Varying an antibody Fv against ribonuclease H

We begin with an antibody Fv that sits across the strands of ribonuclease H and reaches onto a neighbouring loop and helix.

Here is the starting design: VH: QVQLQESGPGLVKPSETLSLTCTVSGFSITKYYWHWVRQAPGKGLEWLGVIRSKGKTNYNTPFTSRLTISVDTSKNQFSLKLSSVTAADTAVYYCARTSFPYLGHWGQGTLVTVSS VL: EIVLTQSPDFQSVTPKEKVTITCRASQSVDVYLHWYQQKPDQSPKLLIKHAKQLMSGIPSRFSGSGSGTDFTLTINSLEAEDAATYYCQQYDSSILTFGQGTKLEIK

And here is the target: MKQVDIFTDGACSGNPGPGGWGAVLRYGDKEKELFGGEAETTNNRMELMAAISSLNALKSPCEVNLYTDSKYVMDGISKWIFGWKKNGWKTADKKPVKNAELWQALEEARNRHQVTLHWVKGHAGHPENERADELARKGMEPFKRK

The structures and binding effects you will meet are all computed predictions, not experimental findings. Binder residues carry HC or LC, for heavy or light chain, and numbering is sequential along each chain.

In the middle of the site, HC F100 rests against target Y67 and H126. On one side, the first two heavy-chain loops meet target E31 and E33 and the helix running from P127 to R131. On the other, the light chain makes polar contacts across the target's strands, at Q3, D5, N65, Y67 and H118. We compare each trial with the best design so far, the parent sequence.

The first trial, HC F100P, is predicted to impair binding severely. The phenylalanine lays its ring on target Y67 and H126 while its backbone hydrogen-bonds to target R26. With proline, the Fv cannot be placed reliably, plausibly because the aromatic ring is gone and the backbone is constrained.

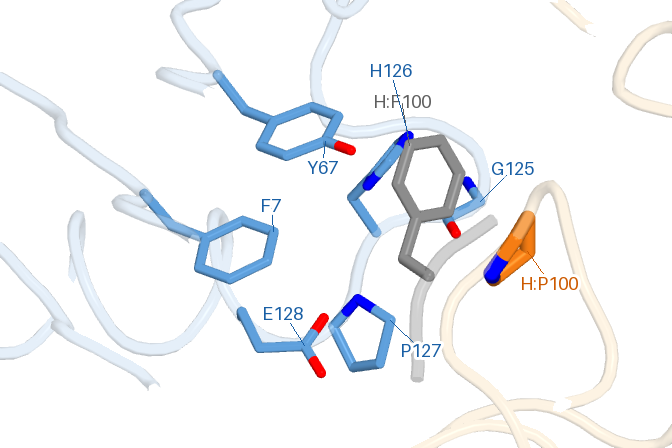
HC F100P near target Y67 and H126, with the old side chain in gray, the new one in orange and target residues in blue. Dashes in these pictures mark polar contacts in a single prediction; the text goes by what most predictions agree on, which may be fewer bonds.

Next, LC Q53N ranks far worse. This glutamine in CDR-L2 hydrogen-bonds to target N65 on a strand. Asparagine has the same amide on a stem one carbon shorter, so reach may be the problem, though the modelled complex is too uncertain to tell.

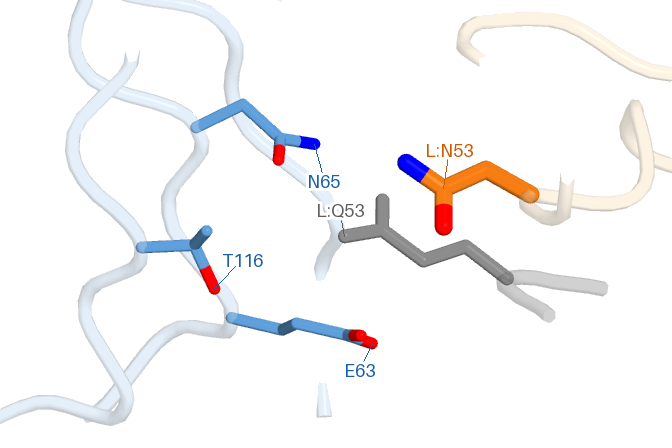
LC Q53N beside target E63, N65 and T116.

With HC R52Y, predicted affinity is much lower. The arginine extends from CDR-H2 to hydrogen-bond with the backbone of target A124. A rigid ring may be unable to copy that flexible donor, but again we have no dependable structure to inspect.

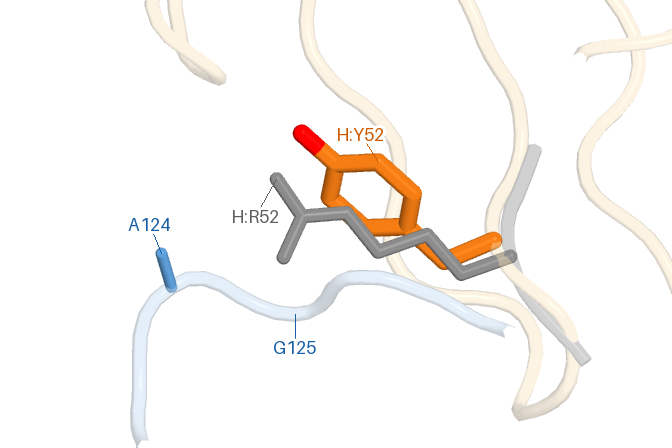
HC R52Y beside target A124 and G125.

LC S94Y is predicted to improve binding. The serine in CDR-L3 makes no lasting contact, whereas tyrosine lies against target A124 and G125 and hydrogen-bonds to the backbone of H123 and G125. Nearby, LC Y91 gains contact with target G125 as LC S93 loses its own with target A124. The larger side chain seems to bridge a gap to this loop, and we carry it forward.

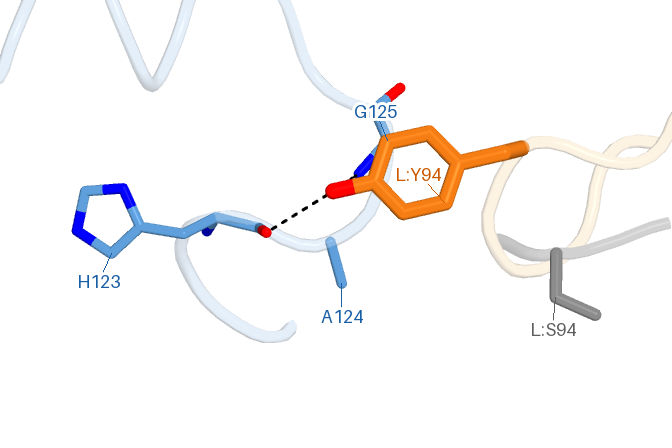
LC S94Y at target H123, A124 and G125.

HC T98L ranks better and also joins the parent sequence. The threonine in CDR-H3 sits against target P127, while leucine only grazes G125, P127 and E128. These contacts do not explain the gain.

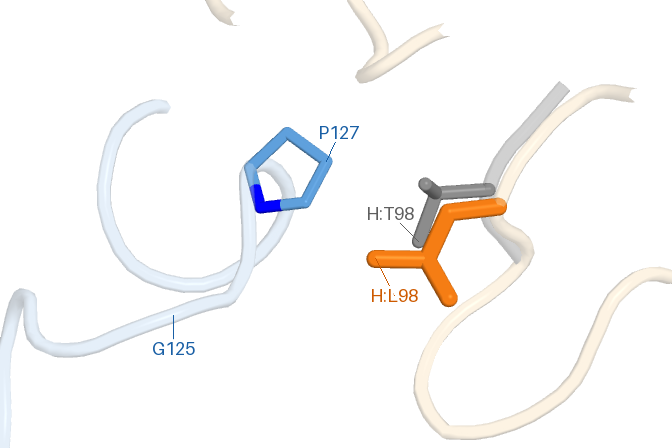
HC T98L near target G125 and P127.

Now take HC Y33R/S53T with LC S56D, a combination far inferior by the score. HC Y33 covers the target from G125 to P127 and, like HC S53, hydrogen-bonds to target E130. Arginine forms a salt bridge with E130 but keeps only P127 of that stretch, and the threonine makes no stable contact. The aspartate settles against target Q3, while HC F100 loses a backbone bond to target E128. The missing ring is a likely cost, though we cannot separate the mutations.

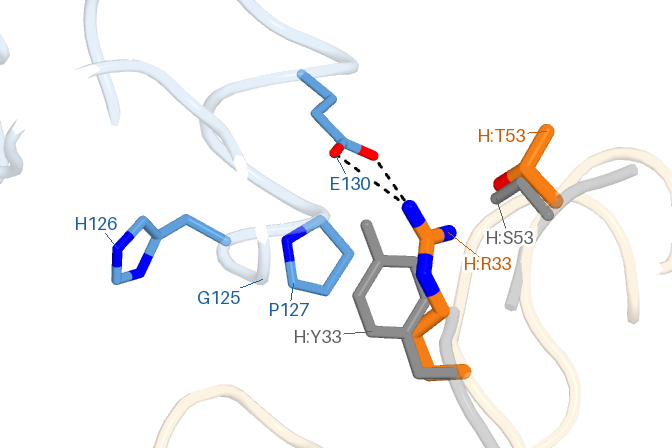
HC Y33R/S53T with target G125, H126, P127 and E130.

HC S99N leaves predicted affinity essentially unchanged. The serine brushes target R26 and E128. Asparagine sits more closely against R26, but HC Y102 loses its hydrogen bond to that same arginine. Perhaps the effects cancel, and the serine stays.

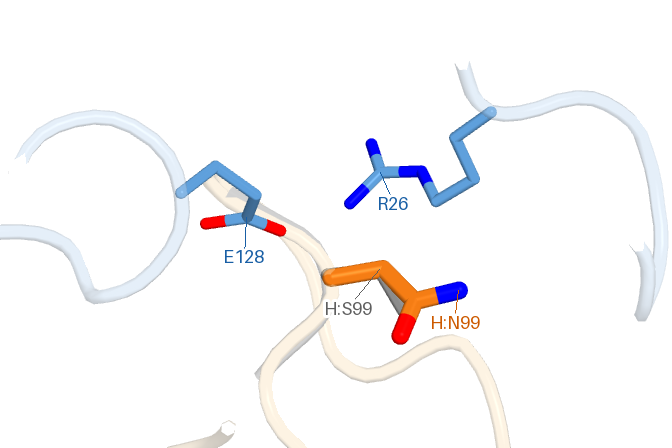
HC S99N near target R26 and E128.

HC Y32E ranks worse. This CDR-H1 tyrosine hydrogen-bonds to target E31 and leans on both E31 and E128. Glutamate finds a salt bridge with target R131, but also puts negative charge beside target E31, and the bond from HC Y102 to target R26 disappears. A neutral ring appears to suit these acidic neighbours better.

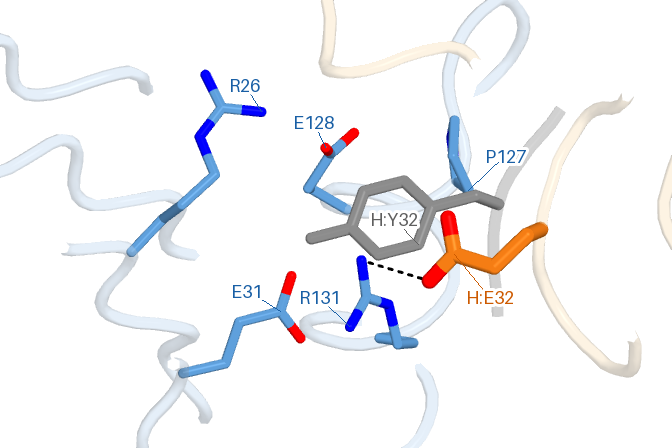
HC Y32E among target R26, E31, E128 and R131.

LC Q53D is predicted to impair binding sharply. Where glutamine hydrogen-bonds to target N65, aspartate hardly reaches it. Both shorter replacements, neutral and charged, have now fared badly, which suggests that length matters here.

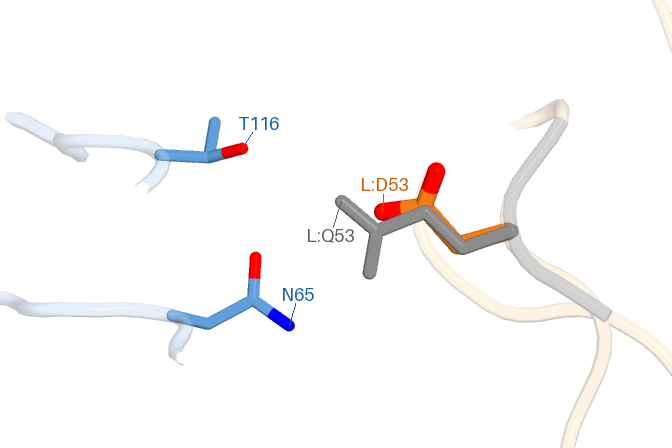
LC Q53D beside target N65 and T116.

For HC F100V with LC Y32F/L54I, predicted affinity is much lower. Valine still touches target H126 and E128, but gives up the ring's contacts with F7 and Y67 and the backbone bond to R26. Without its hydroxyl, LC residue 32 lets go of target H118 and only skims W119. The isoleucine keeps the backbone bond to target Q3, so suspicion falls on the two aromatic positions.

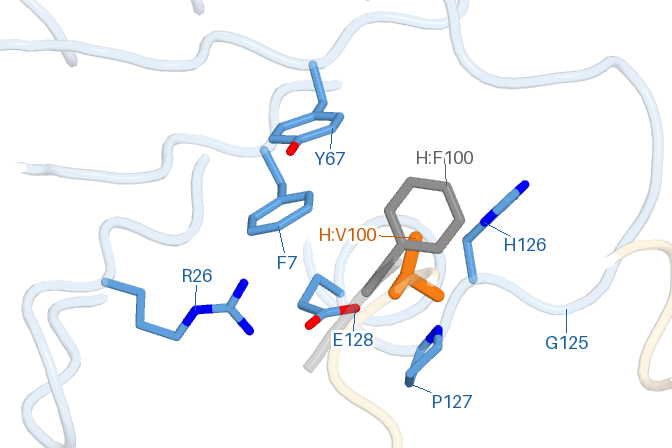
HC F100V among target F7, R26, Y67, H126 and E128.

LC Y94W is inferior by the score. Tryptophan still covers target A124 and G125, but the hydrogen bond to the G125 backbone goes, as does a contact between HC V2 and target D29. Bulk alone seems insufficient, and the tyrosine hydroxyl probably contributes.

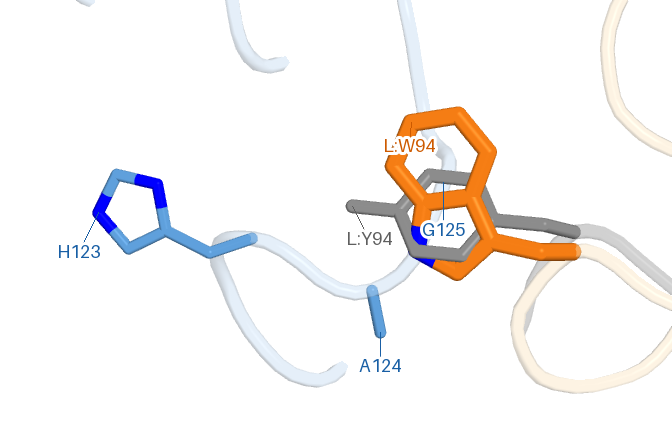
LC Y94W at target H123, A124 and G125.

The charge reversal HC K31E ranks worse. Lysine pairs with target E33 while sitting near the positive R131. Glutamate inverts that arrangement, pairing with R131 while sitting near the negative E33. Each has an attraction and a repulsion, so the preference is not obvious, although HC V2 also loses its hold on target D29.

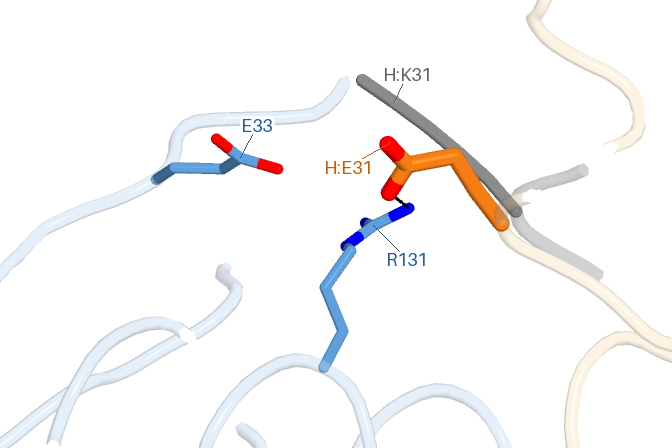
HC K31E with target E33 and R131.

HC S99T with LC M55E/Y94S is predicted to impair binding greatly. Threonine moves against target R26, and glutamate, like the methionine before it, scarcely meets target Q3. Returning to serine removes the tyrosine's contacts with target A124 and G125, which probably accounts for part of the drop. Among other losses, LC K49 no longer pairs with target D5, perhaps because of the added negative charge.

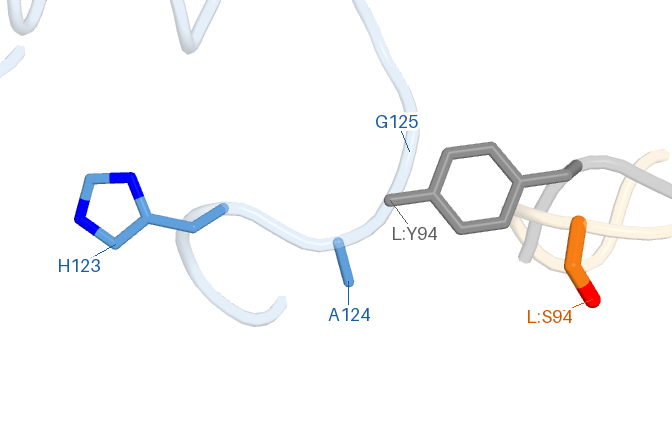
LC Y94S at target H123, A124 and G125.

Predicted affinity is lower for HC Y33L with LC S56T/Y94N. Leucine retains only target P127, losing the bond to E130, and asparagine just grazes target A124. There are gains: the threonine hydrogen-bonds to target Q3, and HC R52 engages target G125 and E130. Apparently they do not make up for taking two tyrosines off the target's loop.

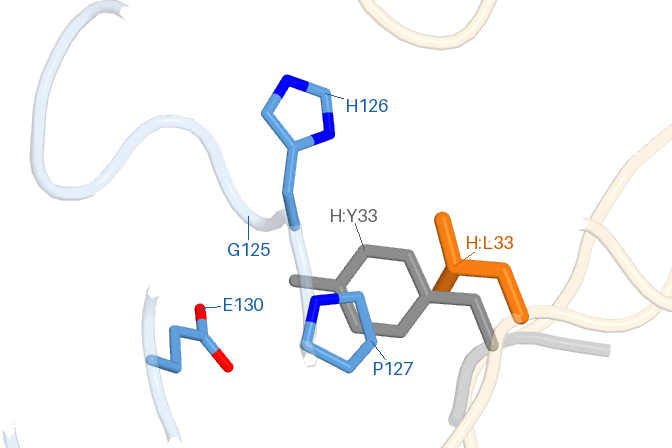
HC Y33L with target G125, H126, P127 and E130.

HC S99D with LC V31T/Y91V is superior by the score and becomes the parent sequence. Aspartate rests against target R26, which the serine only brushed, and threonine comes just within reach of target H118. Valine abandons the tyrosine's contacts with target G125. Elsewhere, HC Y32 gains a hydrogen bond to target R26 and HC P101 meets target Y67, while LC Y32 loses its bond to target H118. Negative charge near R26 is plausibly helpful, but no salt bridge appears, and no single mutation can take the credit.

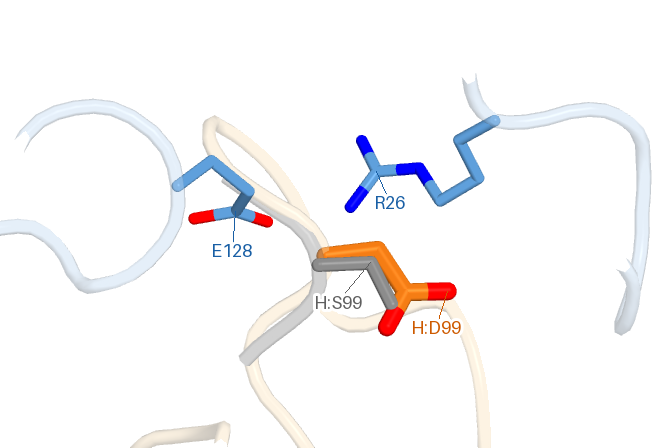
HC S99D near target R26 and E128.

LC L54I, now on its own, ranks about the same, and we keep leucine. Both residues hydrogen-bond to target Q3 through their backbone, which presumably makes the branching of the side chain unimportant.

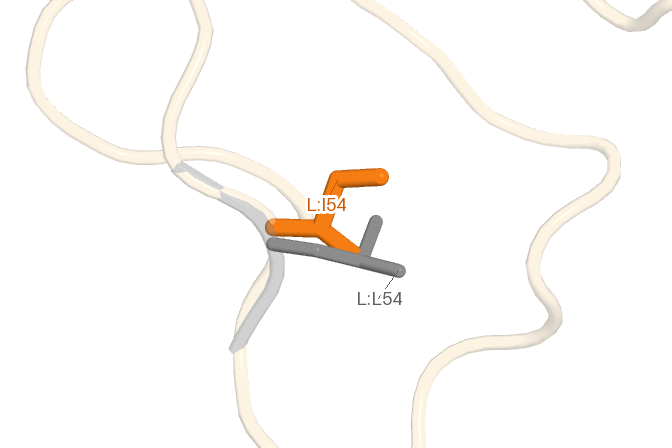
LC L54I, with no target residue near enough to be drawn.

HC R97Y/Y102D with LC D92N ranks far worse. In the parent sequence, HC R97 lies near the like-charged target R26, HC Y102 hydrogen-bonds to target D5, and LC D92 has no stable partner on the target. An aspartate facing D5 could be repelled, but with several mutations and no trustworthy placement of the Fv, that remains a guess.

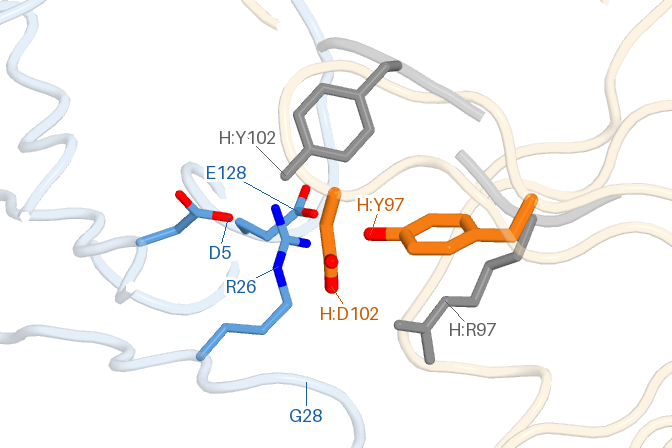
HC R97Y/Y102D laid onto the parent sequence's pose, with target D5, R26, G28 and E128.

The best design overall carries HC T98L/S99D and LC V31T/Y91V/S94Y. It ranks far better than the start, and its interface is predicted with confidence.

Here is its sequence: VH: QVQLQESGPGLVKPSETLSLTCTVSGFSITKYYWHWVRQAPGKGLEWLGVIRSKGKTNYNTPFTSRLTISVDTSKNQFSLKLSSVTAADTAVYYCARLDFPYLGHWGQGTLVTVSS VL: EIVLTQSPDFQSVTPKEKVTITCRASQSVDTYLHWYQQKPDQSPKLLIKHAKQLMSGIPSRFSGSGSGTDFTLTINSLEAEDAATYYCQQVDSYILTFGQGTKLEIK

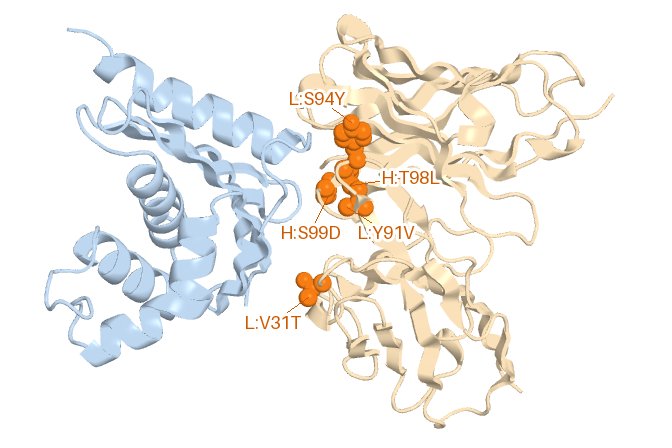
The whole final complex, with the target in pale blue, the binder in pale orange and side chains that differ from the start as orange spheres.

So what does this target want? The predictions favor an aromatic ring at HC 100, lying against target F7, Y67, V120 and H126, with a backbone able to bond to R26 and E128. Along the target loop around G125, they favor tyrosines at HC 33 and LC 94, which offer both a broad surface and a hydroxyl. The evidence is more direct for LC 94, since HC 33 changes only alongside other positions.

On the strands, they favor polar side chains with enough reach: glutamine at LC 53 for target N65, tyrosine at HC 32 for target E31 and, less certainly, tyrosine at HC 102 for target D5. Leucine at HC 98 and lysine at HC 31 are preferred for reasons the contacts leave open, and aspartate at HC 99 is supported only as part of a combination.

What they advise against is proline at HC 100, tyrosine in place of HC R52, a shorter side chain at LC 53, and glutamate at HC 31 or 32. Where the target mixes positive and negative charges, a new salt bridge is not enough to raise predicted affinity, so check its neighbours and the contacts it replaces.